# Changing a minibinder against a PIN domain-containing protein

The target is a PIN domain-containing protein from Bacteroidota.

Target sequence: MAFKVFCDANFLLDLTLKRAAFSDVSIVMQAAINRDIEACTTPAILHIASYFLAKAHNSATAKAIIRALLNDVTIIDCSHATAVVAVNSAITDVEDALQYYSALAHNVDYFISGDAGLKKVALPQLPVLTAKALLPLLP

Starting binder sequence: MSRKEKFEELLKKVSDEFLKALKKFIKENEENGPNRENFDKFLEENEDKLTDDDVRVLFLYYIFL

Predicted structure:
């Protein structure tokens, strides 16, 4: 019963910078480290996370943290066809649309985000949950 | 598997040289845990090429332990 989750930039930053949701995201991340679930993200999310990590630390540390994350978080791509579907969807924010539809195309089971707007427009086959809401579903 | 058990499993995959440096770093930070400045300094001092296993273990210590 291993399922696949998508980690947005806030998930990664809450984890790596120990921000407010750290306790919840750390439990989810431990499950991925143990291989009880699969975790993924996109190059665009890593780009965003690396920017904030470099500002908080420095470029070398940001790179090392990203290297560490990639042991346990895989990268999914966004095809041209997926991008076209995403920008024609009901999701107004283009960044959100691209991540959501990339996750959908890669058979992700849960999209981890605290974005209430995204949750409201999410499709039934890819629900949007906070890390806290995901905790009871972990194996 | 607990965080500690997983961490100890992964420690077996790091180089002996890095393990020595890491054990010293852990001892130096045992009372208060590592902070951003200590973590950044450790990375700077170990400018030699770190393997992917080395960085994974360091990250797990810094974030989880």
């Amino acid at each position: 019963m291993a399922f696949k989750v998508f980690c947005d930039a806030n998930f990664l930053l809450d984890l790596t910078l120990k921000r407010a949701a750290f306790s919840d995201v750390s439990i989810v991340m431990q499950a991925a480290i143990n291989r009880d679930i699969e975790a993924c993200t996109t190059p665009a999310i890593l780009h965003i996370a690396s920017y904030f990590l470099a500002k908080a630390h420095n470029s070398a540390t940001a790179k090392a943290i990203i290297r560490a994350l990639l042991n346990d978080v895989t990268i999914i791509d966004c095809s041209h066809a997926t991008a076209v579907v995403a920008v024609n969807s009901a999701i107004t924010d283009v960044e959100d649309a691209l991540q959501y539809y990339s996750a959908l195309a890669h058979n992700v089971d849960y999209f981890i985000s605290g974005d209430a707007g995204l949750k409201k427009v999410a499709l039934p086959q890819l629900p949007v949950l906070t890390a806290k809401a995901l905790l009871p579903l972990l194996p | 598997m607990s965080r500690k058990e997983k961490f100890e499993e992964l420690l077996k995959k790091v180089s002996d040289e890095f393990l020595k440096a890491l054990k010293k770093f852990i001892k130096e930070n045992e009372e208060n845990g590592p902070n951003r400045e200590n973590f950044d300094k450790f990375l700077e001092e170990n400018e030699d090429k770190l393997t992917d296993d080395d960085v994974r273990v360091l990250f797990l210590y810094y974030i989880f332990l």

All structures here are predicted, and the binding outcomes are computed from them rather than measured.

## The binder's fourth helix and its neighbour

What does R56K do to the starting binder? It is predicted to impair binding greatly. The binder's Arg56 forms a salt bridge with the target's Asp72 and rests against Asn71, despite the like charge of nearby Arg35. Lysine yields no reliable bound model, suggesting that positive charge alone cannot replace arginine's reach and broad hydrogen-bonding tip.

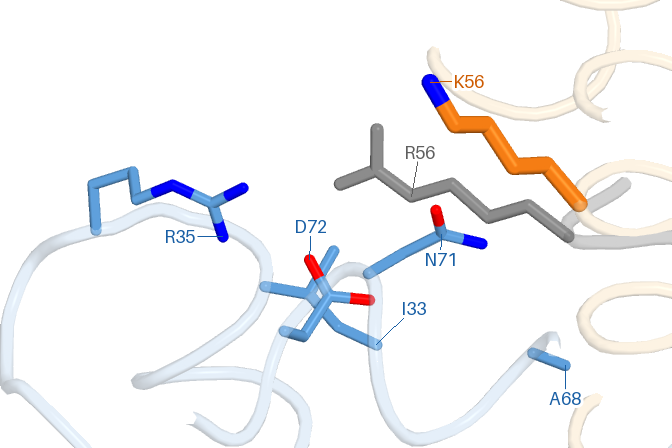
R56K near target Arg35, Asn71 and Asp72, with the old side chain gray, the new one orange and target residues blue. Throughout, dashed lines are the polar contacts of just the one model drawn; the text goes by what most predictions agree on, which may be fewer bonds.

How does R56V fare? It comes out far behind in the prediction, and the binder's placement is uncertain. Valine is short and nonpolar, so it cannot reproduce the salt bridge to the target's Asp72.

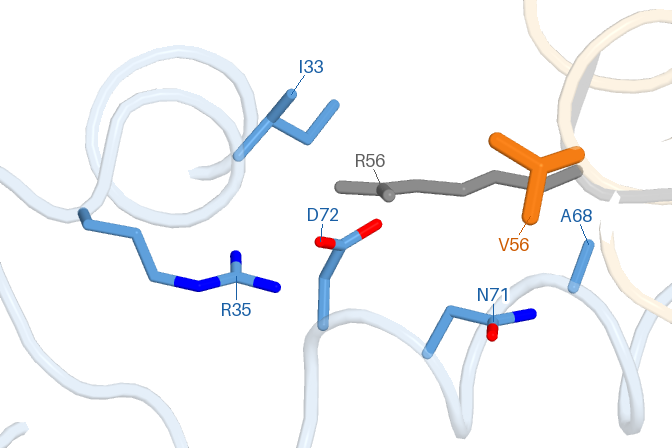
R56V near target Arg35, Asn71 and Asp72.

What about L43F, on the third helix? Predicted binding is reduced. The binder's Leu43 lies against the target's Thr61 and Ala64. Phenylalanine keeps these contacts and adds Ala60, while the binder's Glu44 gains a hydrogen bond to the target's Asn58. The added contacts do not explain the decline, though the ring may be too bulky here.

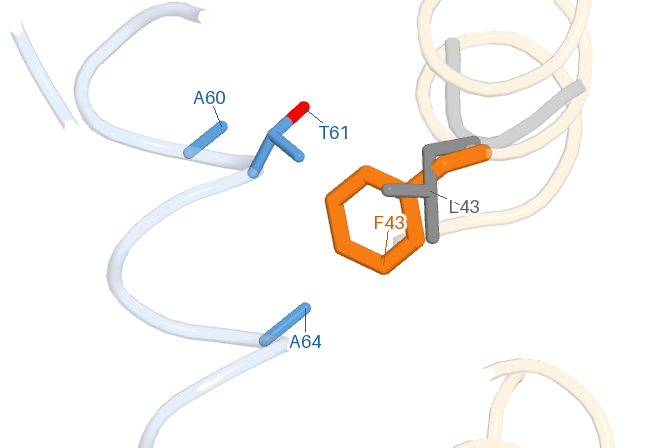
L43F beside target Ala60, Thr61 and Ala64.

Back on the fourth helix, what follows from R56I? The predicted effect is strongly negative, with no trustworthy complex. Isoleucine is larger than valine but equally unable to hydrogen-bond through its side chain to the target's Asn71 or Asp72.

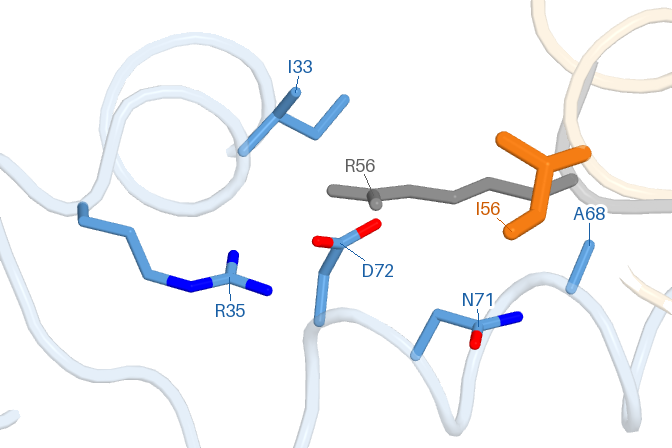
R56I near target Arg35, Asn71 and Asp72.

How does the neutral, polar R56Q compare? It is predicted to be harmful. Glutamine still touches the target's Asn71, but the salt bridge to Asp72 is gone. The binder's Phe59 also loses contact with the target's Thr16 and Ile65, and the binder's Met1 loses its backbone hydrogen bond to the target's Asn34. Arginine may therefore help seat the wider interface.

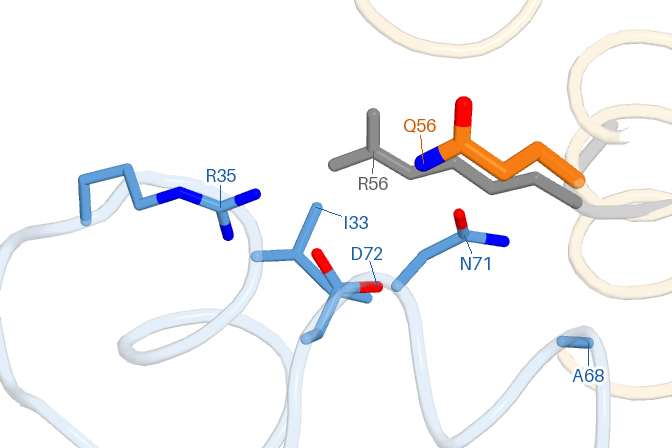
R56Q near target Arg35, Asn71 and Asp72.

What happens when F59Y adds a hydroxyl group? The design comes out behind in the prediction. The binder's Phe59 nestles among the target's Thr16, Ile65, Ala68 and Leu69. Tyrosine keeps only Ala68, although the binder's Val55 now reaches the target's Ala64. This largely nonpolar pocket probably has little room for a hydroxyl.

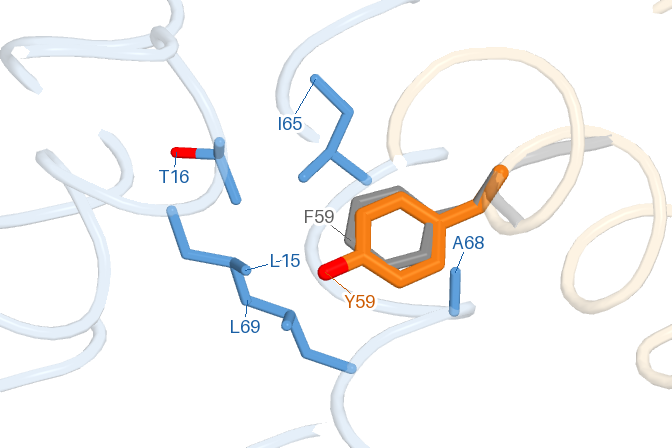
F59Y among target Thr16, Ile65, Ala68 and Leu69.

What does reversing a charge with R56E do? It is predicted to impair binding. Glutamate hydrogen-bonds to the target's Asn71, but now faces Asp72 with a like charge. The binder's Phe59 again slips away from the target's Thr16 and Ile65, while the binder's Phe64 picks up the target's Leu15. Both glutamate and glutamine fare less badly than lysine, so charge cannot be the whole explanation.

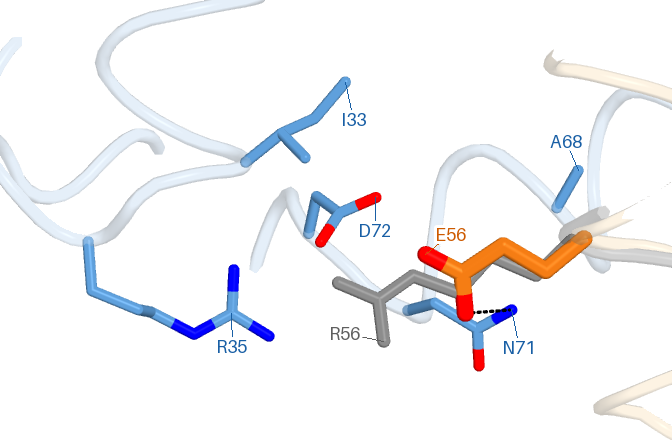
R56E near target Arg35, Asn71 and Asp72.

## Around the target's Arg67

What is the effect of V55E? Predicted binding is essentially unchanged. The binder's Val55 leans on the target's Arg67, and glutamate turns that contact into a salt bridge. However, Arg67 loses its salt bridge with the binder's Asp52 and its hydrogen bond with the backbone of the binder's Leu50. The trade appears to cancel out, and valine stays.

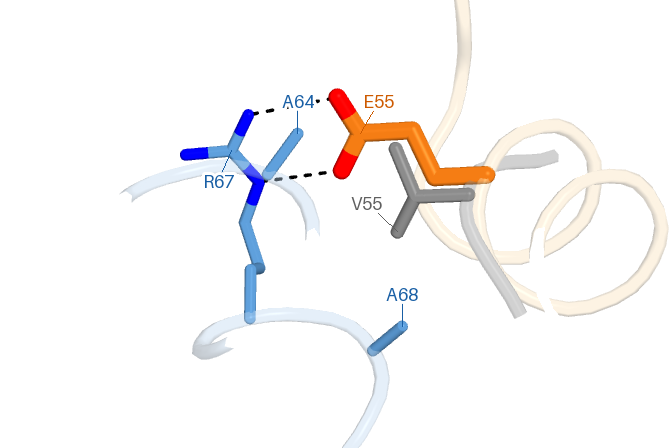
V55E beside target Ala64, Arg67 and Ala68.

And the shorter acid, V55D? Predicted binding is sharply reduced, and no dependable bound arrangement emerges. Aspartate may be too short to pair with the target's Arg67 as glutamate does, and it is also less comfortable in a helix.

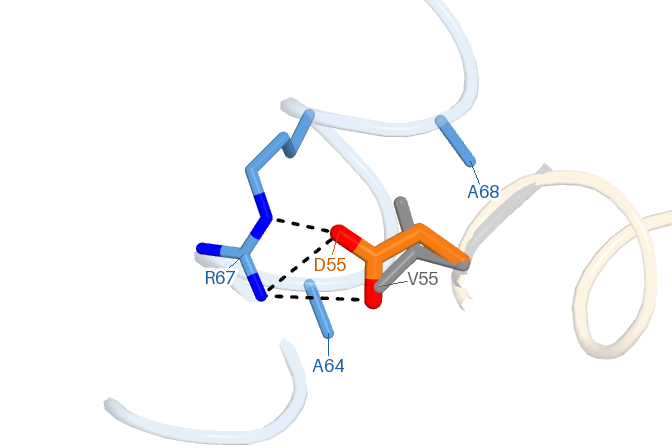
V55D beside target Ala64, Arg67 and Ala68.

## The fourth helix, from tip to start

How does I63D perform? It is predicted to be very harmful. The binder's Ile63 sits against the target's Leu15, Thr16 and Phe22, and its backbone hydrogen-bonds to Lys18. With aspartate the complex cannot be placed reliably, plausibly because burying a charge against this greasy patch is costly.

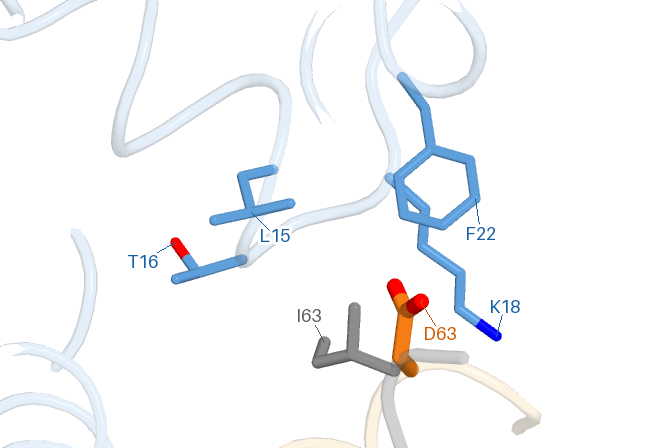
I63D among target Leu15, Thr16, Lys18 and Phe22.

Next door, what does Y62N do? It comes out far behind in the prediction, without a convincing bound model. The binder's Tyr62 lies against the target's His57 and makes a backbone hydrogen bond to Lys18. Asparagine could in principle keep that bond, so the missing ring is the likelier cause.

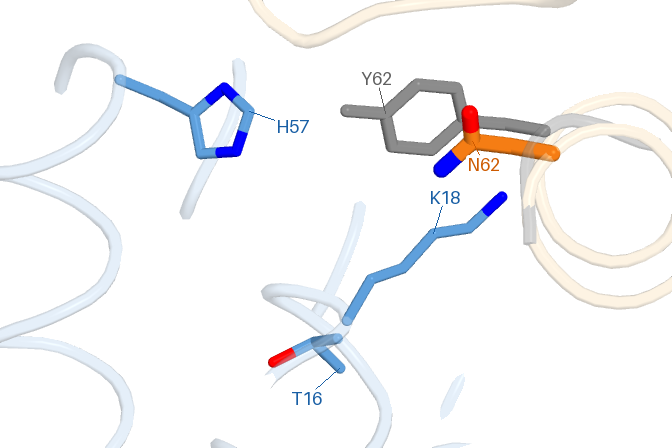
Y62N near target Thr16, Lys18 and His57.

What comes of R56P? The predicted effect is strongly negative, and how the binder sits is unclear. Proline removes the salt bridge to the target's Asp72 and lacks a backbone amide hydrogen, so it may also distort the helix. The starting binder remains the best design so far.

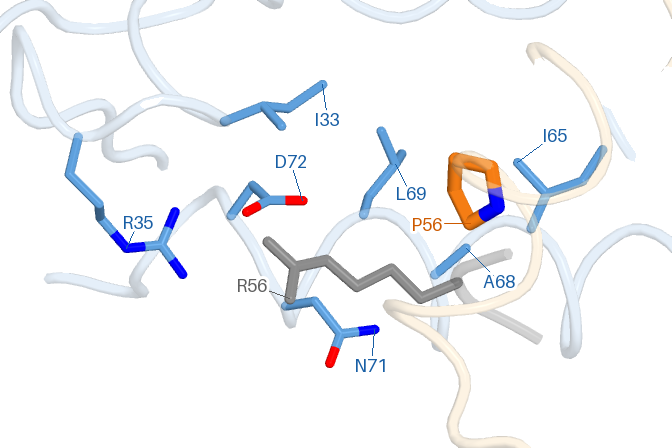
R56P overlaid on the earlier design's pose, near target Arg35, Ala68, Asn71 and Asp72.

## The binder's loop and flanking helices

How does L50M, in the loop before the fourth helix, turn out? It is predicted to improve binding and is carried forward in the best design so far. Like leucine, methionine hydrogen-bonds to the target's Arg67 through its backbone. The new contact comes from the binder's Asp52, whose backbone now bonds to the target's Asn71. The more flexible side chain may let the loop settle closer.

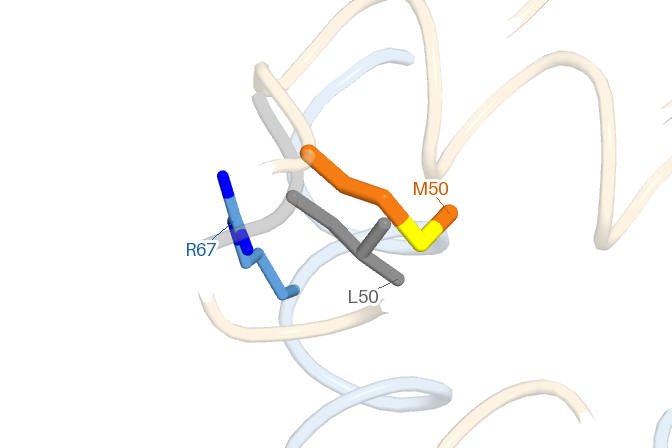
L50M beside target Arg67.

With Met50 in place, what does R36W do? Predicted binding is greatly reduced. The binder's Arg36 lies along the target's Ala56 and His57 and hydrogen-bonds to the Ala56 backbone. Tryptophan keeps only the His57 contact, and the binder's Asp40 no longer nestles against the target's His57 and Thr61. The rigid ring seems to unsettle the third helix. Farther off, the binder's Arg3 switches its hydrogen bond from the target's Gln30 to Ser26.

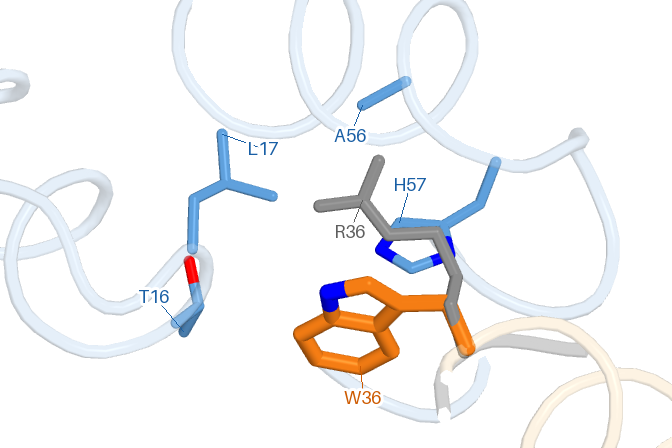
R36W near target Ala56 and His57.

How does the uncharged I63Q fare? It is predicted to impair binding severely, leaving no credible complex. In the best design so far, the binder's Ile63 touches the target's Thr16 and Phe22. Since glutamine and aspartate both do badly, the patch seems to need a nonpolar partner.

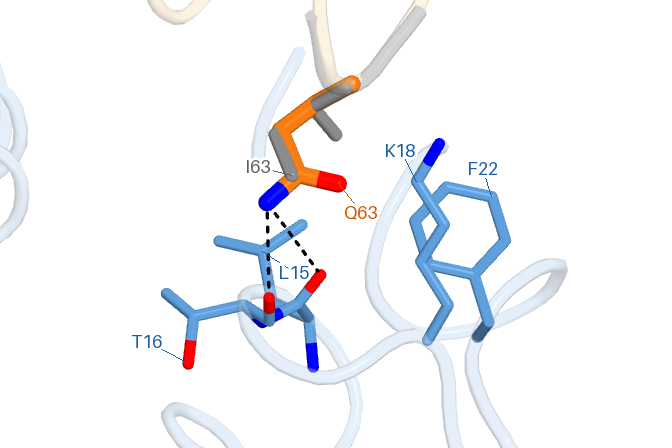
I63Q among target Leu15, Thr16, Lys18 and Phe22.

What about the smaller ring of Y62H? This design comes out behind in the prediction. Histidine keeps tyrosine's backbone hydrogen bond to the target's Lys18, but the binder's Asp52 loses its bond to the target's Asn71, and the binder's Arg3 again switches from the target's Gln30 to Ser26. The local contacts do not explain the loss. It is milder than with asparagine, which fits a preference for a ring.

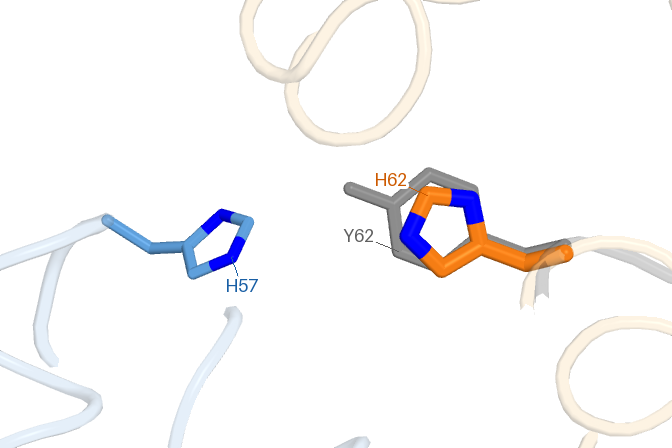
Y62H beside target His57.

What results from L43V? Predicted binding is greatly improved, and the change is kept. Where the binder's Leu43 pressed on the target's Thr61 and Ala64, valine only grazes these and Ala60. The binder's Arg3 shifts to the target's Ser26, but it also does so in weaker designs. The contacts give no clear reason for the gain. Together with the phenylalanine result, it suggests that less bulk lets the third helix sit more comfortably.

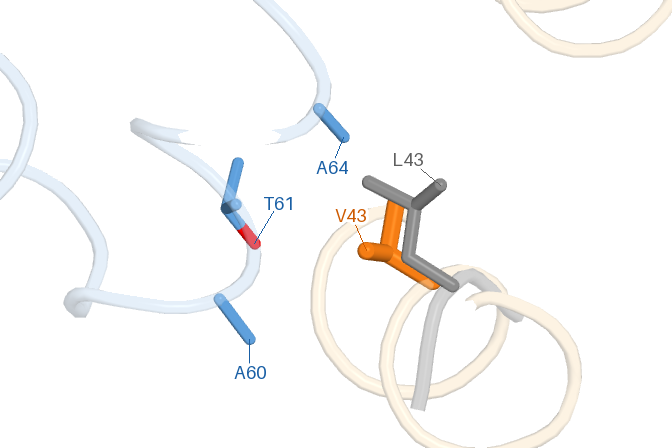
L43V beside target Ala60, Thr61 and Ala64.

## The whole interface

The best design overall combines L50M and L43V. It comes out far ahead of the starting binder in the prediction, and its interface is modelled with confidence.

Final binder sequence: MSRKEKFEELLKKVSDEFLKALKKFIKENEENGPNRENFDKFVEENEDKMTDDDVRVLFLYYIFL

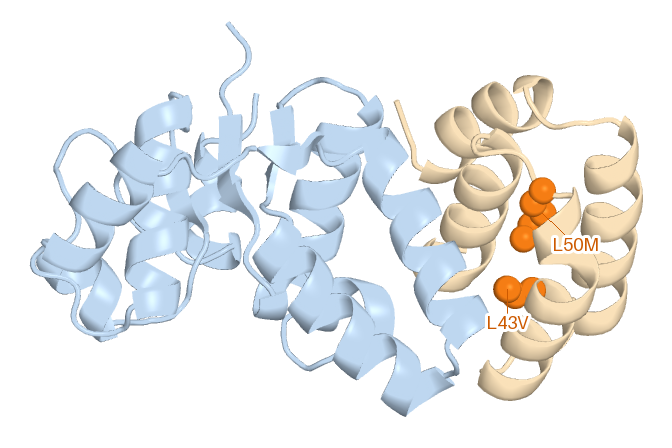
The final complex, with the target pale blue, the binder pale orange and the changed side chains as orange spheres.

The predictions favor a nonpolar core on the binder's fourth helix, with Phe59 against the target's Leu15, Thr16, Ile65, Ala68 and Leu69, and Ile63 against Thr16 and Phe22. Beside it, they favor the binder's Tyr62 at the target's His57. The binder's Phe39 and Phe64 add nonpolar contact but were never varied.

Around that core, the predictions favor arginine at binder position 56, facing the target's Asp72, and at 36, bonding to the backbone of the target's Ala56. They prefer a small nonpolar side chain at binder position 43, methionine at 50, and valine or glutamate at 55.

They disfavor every tested replacement of the binder's Arg56, even lysine, along with polar residues at 63, a hydroxyl on the ring at 59, smaller side chains at 62, aspartate at 55 and bulky rings at 36 or 43.